Engineer: The target is an ABM domain-containing protein from Campylobacterales: MKNIVIVASIKVKEAFKDEVYNELLKLHKATHEFDEGCIQYDLHKDLSDENSFTFVETWENAEFLSKHEEKEHFKTFVSNIDGKIENLNIQKLEKLDI

The starting nanobody, numbered sequentially along its chain, is: QLQLVESGGGLVQAGGSLRLSCTASGFTYLMGWFRQGPGKEREFVASIDLIFGNTNYADSVKGRFTISRDNAKNTLYLQMNSLKSEDTAVYYCAAVGLYFATSPTSWEGYAYWGKGTRVTVSS

Predicted complex (target, then binder):
């Protein structure tokens, strides 16, 4: 099975930017510390939009990605950002062998 | 495995109301209701997402049905008002996680399914 690459972009409501940024940092730290099958999990700020952030992730397979969603730190993150973001876009990608 | 358990089905007269519930045993992002009437294919009824609260309704139920969720109880609801005989079906709860959500109105976009609850609308 090929690794799964995720590009997850989140646009935060301006009033909640600092709060959601703190939640993104917590999620980043906990995912690195606890989530099996996580090969890459990098948080980026968007250079054109100060309210937008992007995770670039690489997971060993879909099973580990599914387990990531069941972790308490992931569920807490989703709960804490509810109502505080404008947009969420998730791309699932497979790296081409070229 | 994530489990979805529906309840609230039953027999009701046309023009009546019922409220369906669905409890999930784990994380869900997109949840929805589908139904399958006698001799018919499974059809979309309504959906709601966790983060945005965005709802979608089939045209046949708009204005009569309301989908909602209680995140503290991990429970999805479908309030069904002004019921018609055409609403007779087995109603299924469906769910999918955040990384796997694609289409809120297509049954193929959902990974987990309950066993269904039967709704019969008599004239």
């Amino acid at each position: 099975m090929k690794n799964i690459v995720i590009v997850a972009s989140i646009k935060v409501k301006e009033a909640f930017k600092d709060e959601v940024y703190n939640e993104l940092l917590k999620l980043h730290k906990a995912t690195h510390e606890f989530d099996e099958g996580c090969i890459q999990y990098d948080l980026h700020k968007d250079l054109s939009d100060e309210n937008s952030f992007t995770f670039v992730e690489t997971w060993e397979n879909a099973e580990f990605l599914s387990k990531h969603e069941e972790k308490e730190h992931f569920k807490t993150f989703v709960s804490n950002i509810d109502g505080k973001i404008e947009n969420l876009n998730i791309q699932k990608l497979e790296k081409l062998d070229i | 495995q994530l489990q979805l358990v529906e309840s609230g089905g039953g027999l009701v007269q046309a023009g009546g109301s019922l409220r369906l519930s669905c409890t999930a045993s784990g994380f869900t992002y997109l949840m929805g209701w589908f139904r399958q009437g006698p001799g018919k294919e499974r059809e979309f009824v309504a959906s709601i997402d966790l983060i945005f609260g965005n709802t979608n309704y089939a045209d046949s139920v708009k204005g009569r049905f309301t989908i909602s969720r209680d995140n503290a109880k991990n429970t999805l609801y479908l309030q069904m008002n002004s019921l018609k005989s055409e609403d007779t079906a087995v109603y299924y709860c469906a769910a999918v996680g955040l990384y796997f959500a694609t289409s809120p109105t297509s049954w193929e976009g959902y990974a987990y399914w309950g066993k269904g609850t039967r709704v019969t609308v008599s004239s």

Analyst: All structures and binding effects here are computed from modelled interfaces, not measured.

Engineer: How is binding affected by giving the binder glutamate in place of Asp49, leucine in place of Ile51, arginine in place of Asn54 and aspartate in place of Thr102?

Analyst: Predicted binding strength increases, making this candidate the working design. Position 51 keeps the target's Val78 and trades Ile85 for Ile81 and Asp82. Of the previously unengaged positions, Asp102 forms a salt bridge with target Lys92, Arg54 grazes target Asn87, and Glu49 stays free. The charge pairing may help, but no change is isolated.

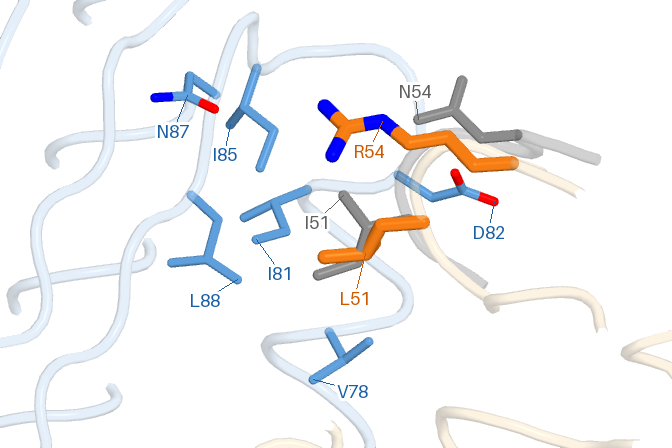
Leucine at 51 and arginine at 54 near target Val78, Ile81 and Asn87, with old side chains gray, new ones orange and target residues blue. Each close-up shows one of several predicted models, with close polar atoms joined by dashes; the text follows the consensus of the predictions, so the two can differ.

Engineer: Will glutamine in place of Phe27, tryptophan in place of both Leu50 and Tyr99, and serine in place of Leu98 let the binder engage more strongly?

Analyst: No, far less strongly, by prediction. The old residues covered hydrophobic target side chains, including Phe74, Val78 and Ile90. The candidate has no reliable placement, and the cause cannot be singled out.

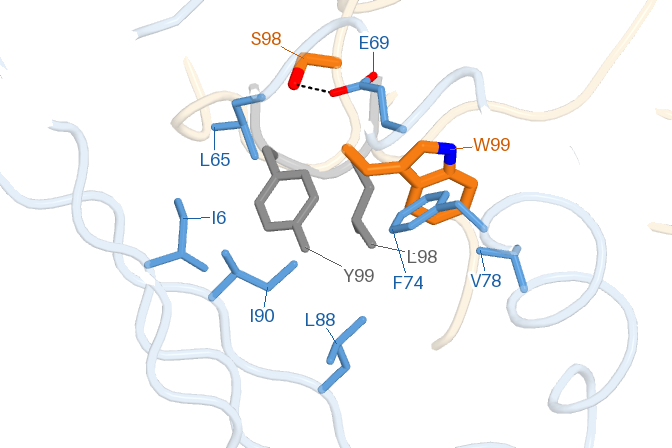
Tryptophan at 99 and serine at 98, with target Glu69, Phe74 and Ile90.

Engineer: Do lysine in place of Glu49, glycine in place of Phe52, arginine in place of Gly97 and phenylalanine in place of Tyr99 bring stronger binding?

Analyst: No, predicted binding weakens greatly, leaving the pose uncertain. Among other things, this removes Phe52's ring from target residues 85 to 88, and the hydroxyl with which Tyr99 hydrogen-bonds to target Glu57 and His68.

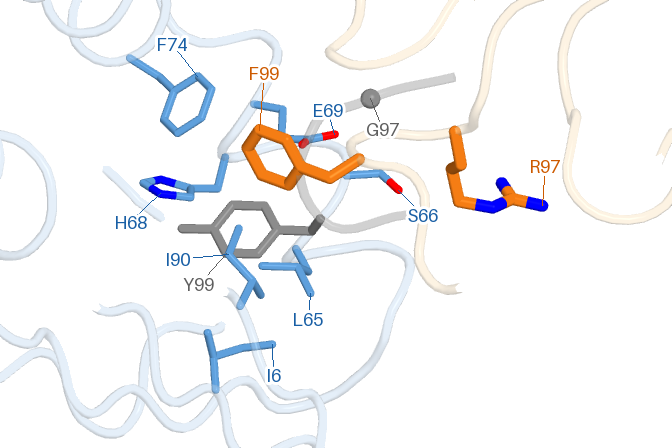
Phenylalanine at 99 and arginine at 97, overlaid on the earlier pose near target His68 and Glu69.

Engineer: What is the impact of arginine in place of Leu50?

Analyst: Computed binding strength increases, and the change is kept. Leucine rested against target Val78, whereas arginine only brushes Val78 and Ser79. Binder Phe27 and Leu51 also lose target Phe74 and Asp82, respectively, so the contacts don't explain the gain.

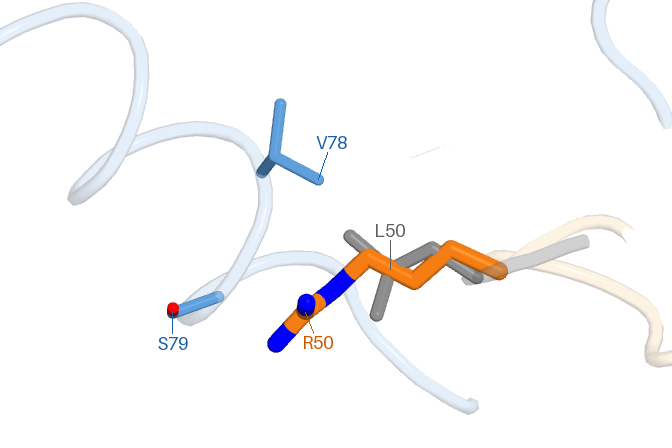
Arginine at 50 beside target Val78 and Ser79.

Engineer: Will valine in place of Leu51, tyrosine in place of both Leu98 and Phe100, and aspartate in place of Tyr99 tighten the hold?

Analyst: No, the modelled hold is far looser, with no dependable pose. Binder residues 98 to 100 lay against target Leu65, Phe74 and Ile90. Aspartate plausibly suits neither that greasy surface nor the target's nearby Glu57, though the other changes may contribute.

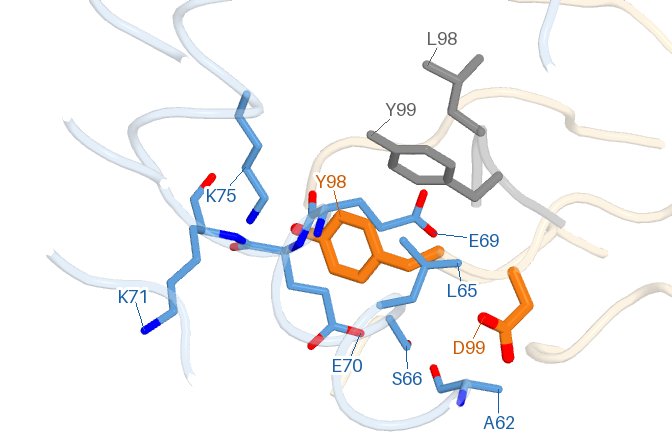
Aspartate at 99 and tyrosine at 98, overlaid on the earlier pose near target Leu65 and Glu69.

Engineer: Do valine in place of Leu30, arginine in place of Phe52, tryptophan in place of Tyr99 and glutamate in place of Pro104 improve on the working design?

Analyst: No, predicted binding weakens sharply, and no clear arrangement emerges. Leu30 and Pro104 had no lasting target contacts, so suspicion falls on replacing the well-engaged Phe52 and Tyr99.

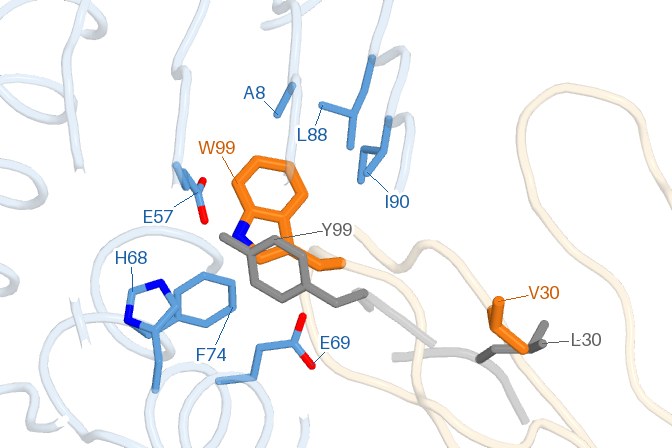
Tryptophan at 99 and valine at 30, with target Glu57, His68 and Phe74.

Engineer: What does valine in place of Tyr99 do alone?

Analyst: Expected binding strength falls steeply, with no trustworthy pose. Tyrosine reaches from the target's helical Leu65 and Phe74 to its strand residues Ile6 and Glu57. Valine is probably too short, and its side chain cannot hydrogen-bond.

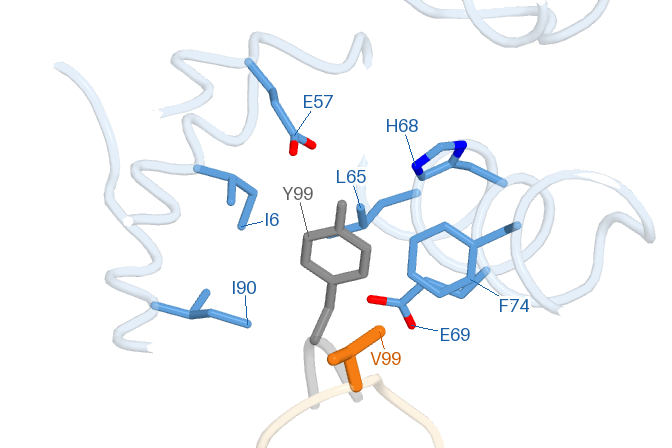
Valine at 99, with target Ile6, Glu57 and His68.

Engineer: Will arginine in place of Tyr29 let the binder engage more strongly?

Analyst: No, far less strongly in the prediction, which cannot place it reliably. Tyr29 hydrogen-bonded to the target's Glu69 backbone and leaned on Phe74 and Val78, a nonpolar patch that may tolerate charge poorly.

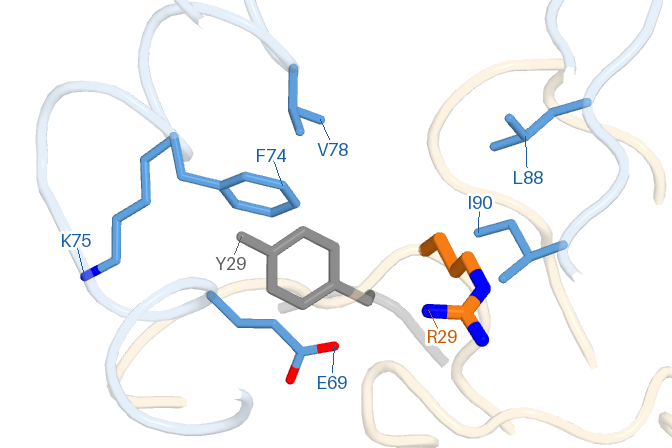
Arginine at 29, with target Glu69, Phe74 and Val78.

Engineer: Does tryptophan in place of Leu98 bring stronger binding?

Analyst: No, modelled binding weakens greatly. Tryptophan retains the target's Glu69, Phe74 and Leu88 and adds Phe77, Val78 and Ile81, but loses Ile90, while binder Phe100 leaves target Ser66. Despite the wider contact, its bulk may unseat the loop.

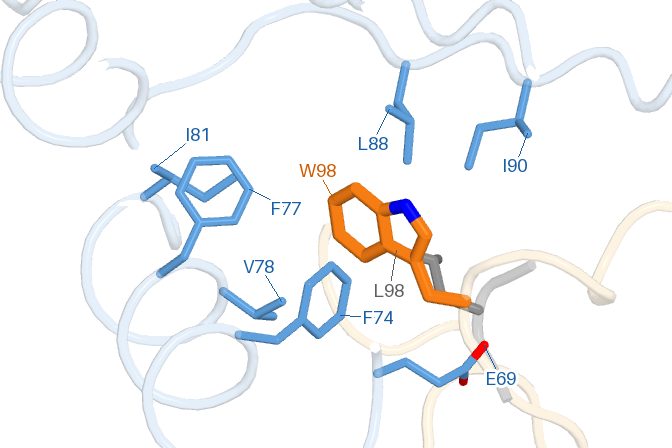
Tryptophan at 98, with target Phe74, Phe77, Leu88 and Ile90.

Engineer: How does leucine in place of Phe52 affect binding?

Analyst: Predicted strength increases, and this becomes the working design. Leucine keeps the target's Ile85 and Asn87 but gives up Glu86 and Leu88, while binder Leu51 regains target Asp82. The smaller side chain may let its neighbour settle.

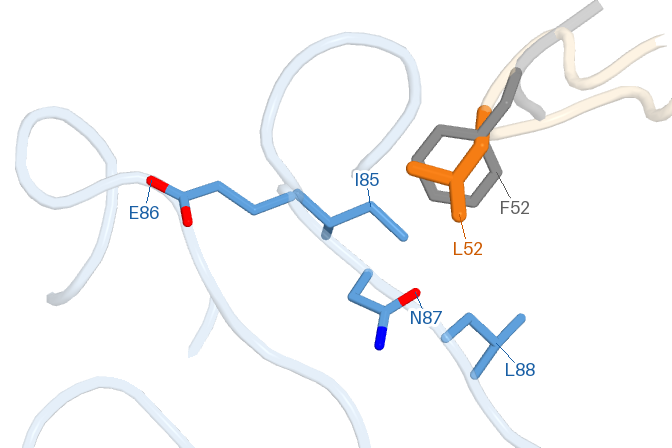
Leucine at 52 beside target Ile85 through Leu88.

Engineer: Will lysine in place of Glu49, tryptophan in place of Arg50, glycine in place of Leu52 and phenylalanine in place of Tyr99 strengthen engagement?

Analyst: No, computed engagement is far weaker and the pose unresolved. Losing Tyr99's hydroxyl, or Leu52's contact with target Ile85 and Asn87, could matter, but the effects are entangled.

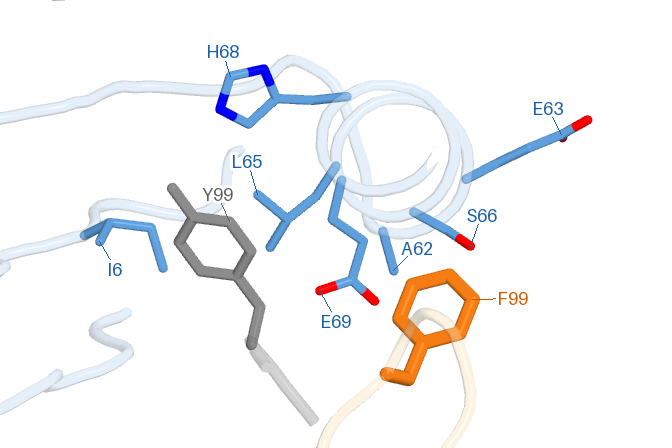
Phenylalanine at 99, overlaid on the earlier pose near target Ile6, Leu65 and His68.

Engineer: Does serine in place of Arg50 give stronger binding?

Analyst: No, predicted binding becomes much weaker. Both residues only skim the target's Val78 and Asp82, but binder Phe27, Tyr29 and Tyr99 lose target Lys75, Val78 and Ile90, respectively, with Tyr29 meeting Leu88 instead. The effect may be indirect.

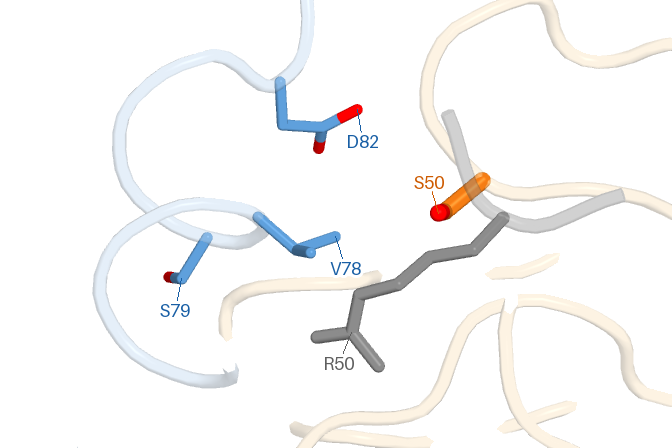
Serine at 50, with target Val78, Ser79 and Asp82.

Engineer: What follows from isoleucine in place of Phe27, histidine in place of Tyr29, valine in place of Leu52 and tyrosine in place of Phe100?

Analyst: Modelled binding strength decreases greatly. Positions 27 and 29 lose target Val78, and position 100 loosens against target Leu65 and Ser66, while Val52 preserves leucine's contacts. A new salt bridge from binder Arg50 to target Asp82 apparently cannot compensate.

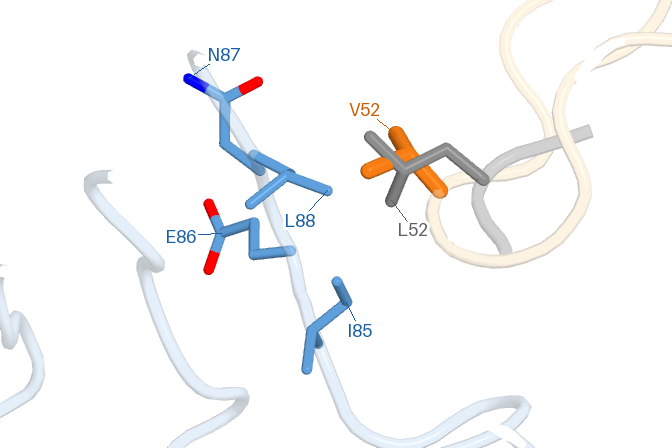
Valine at 52 beside target Ile85 and Asn87.

Engineer: Will tryptophan in place of Phe27 let the binder hold more strongly?

Analyst: No, less strongly, by prediction. It keeps the target's Lys75 and Val78 and adds Phe74, but binder Tyr29 loses Val78, perhaps crowded by the larger ring.

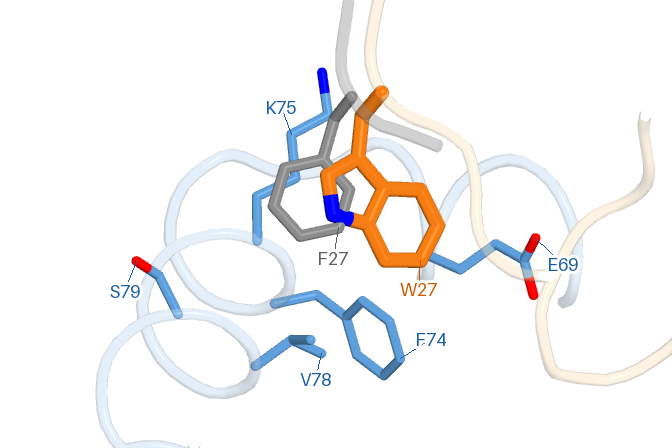
Tryptophan at 27, with target Phe74, Lys75 and Val78.

Engineer: Does isoleucine in place of Phe27 alone strengthen binding?

Analyst: No, expected binding weakens. Isoleucine keeps target Lys75, but both it and binder Tyr29 lose Val78. New polar links, from binder Arg50 to target Asp82 and binder Tyr112 to target Glu70, seem insufficient to offset that.

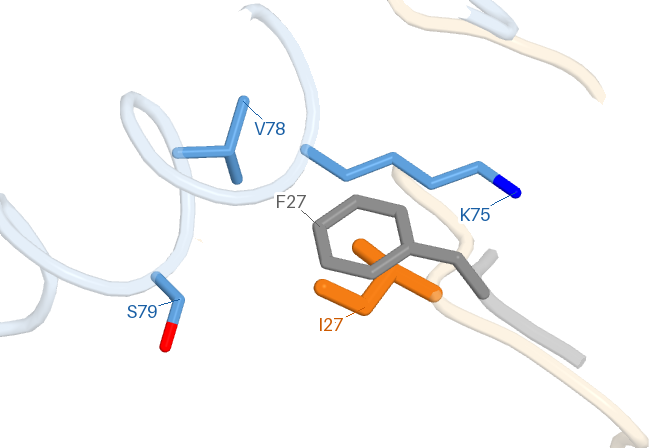
Isoleucine at 27, with target Lys75, Val78 and Ser79.

Engineer: What is the impact of lysine in place of Gly97?

Analyst: Predicted binding strength drops sharply. A glancing contact moves from target Glu69 to Glu70, and binder Leu98 loses its backbone hydrogen bond to Glu69 along with target Phe74 and Ile90. Glycine probably permits a loop shape that lysine disturbs.

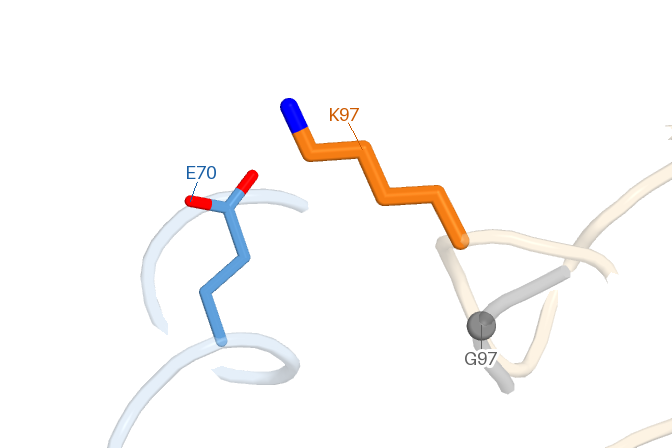
Lysine at 97 near target Glu70, with the old binder overlaid on the new pose.

Engineer: Will isoleucine in place of Tyr99 make engagement stronger?

Analyst: No, far weaker in the model. Isoleucine still meets the target's Glu69, Phe74 and Ile90, but loses Ile6, Leu65 and the hydrogen bonds, including those to Glu57 and His68.

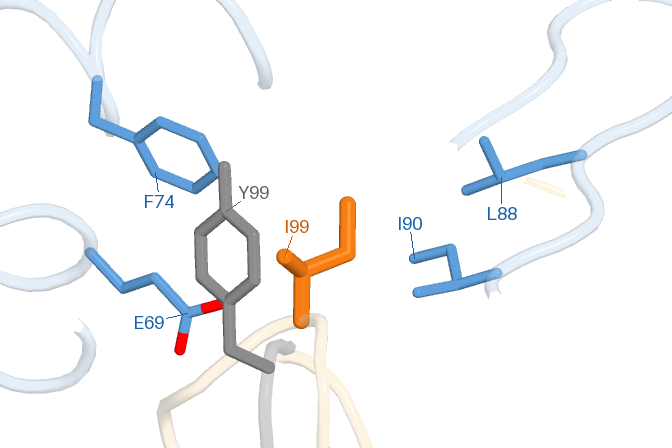
Isoleucine at 99 near target Glu69, Phe74 and Ile90, with the old binder overlaid.

Engineer: Does leucine in place of Tyr99 bring stronger binding than the working design's?

Analyst: No, computed binding weakens greatly. Leucine keeps the target's Phe74 and Ile90 and the backbone hydrogen bond to Glu69, yet misses Ile6, Glu57, Leu65 and His68. Hydrophobicity alone appears inadequate here.

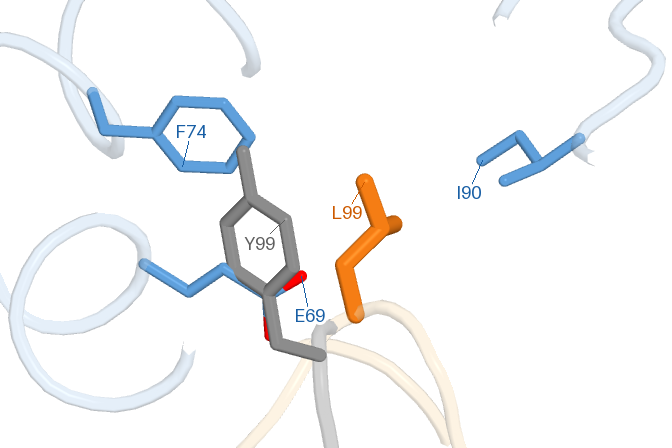
Leucine at 99 near target Glu69, Phe74 and Ile90, with the old binder overlaid.

Engineer: Which design is best overall?

Analyst: The one carrying Glu49, Arg50, Leu51, Leu52, Arg54 and Asp102, predicted to bind far better than the start: QLQLVESGGGLVQAGGSLRLSCTASGFTYLMGWFRQGPGKEREFVASIERLLGRTNYADSVKGRFTISRDNAKNTLYLQMNSLKSEDTAVYYCAAVGLYFADSPTSWEGYAYWGKGTRVTVSS

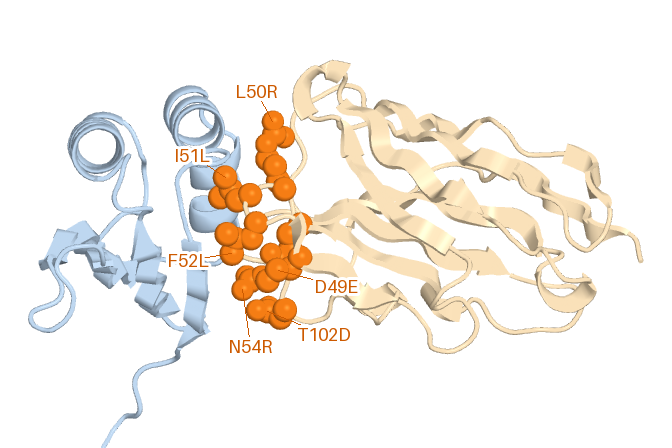
The final complex, with the target pale blue, the binder pale orange and changed side chains as orange spheres.

Engineer: What does this target want from a binder?

Analyst: The predictions favor tyrosine at binder position 99, its ring among the target's Ile6, Leu65, Phe74 and Ile90 and its hydroxyl reaching Glu57 and His68. Around it they favor glycine at 97 and leucine at 98, with Phe100 lying along the target's helix.

Binder Phe27, Tyr29 and Leu51 cover target Val78. Arginine is preferred to leucine or serine at 50, and leucine to phenylalanine at 52. Binder Arg54 and Asp102 add polar links to target Asn87 and Lys92, though their individual worth is untested.

The predictions argue against aliphatic replacements at 99, extra bulk at 97 or 98, arginine at 29, and tryptophan or isoleucine at 27, even where new contacts appear.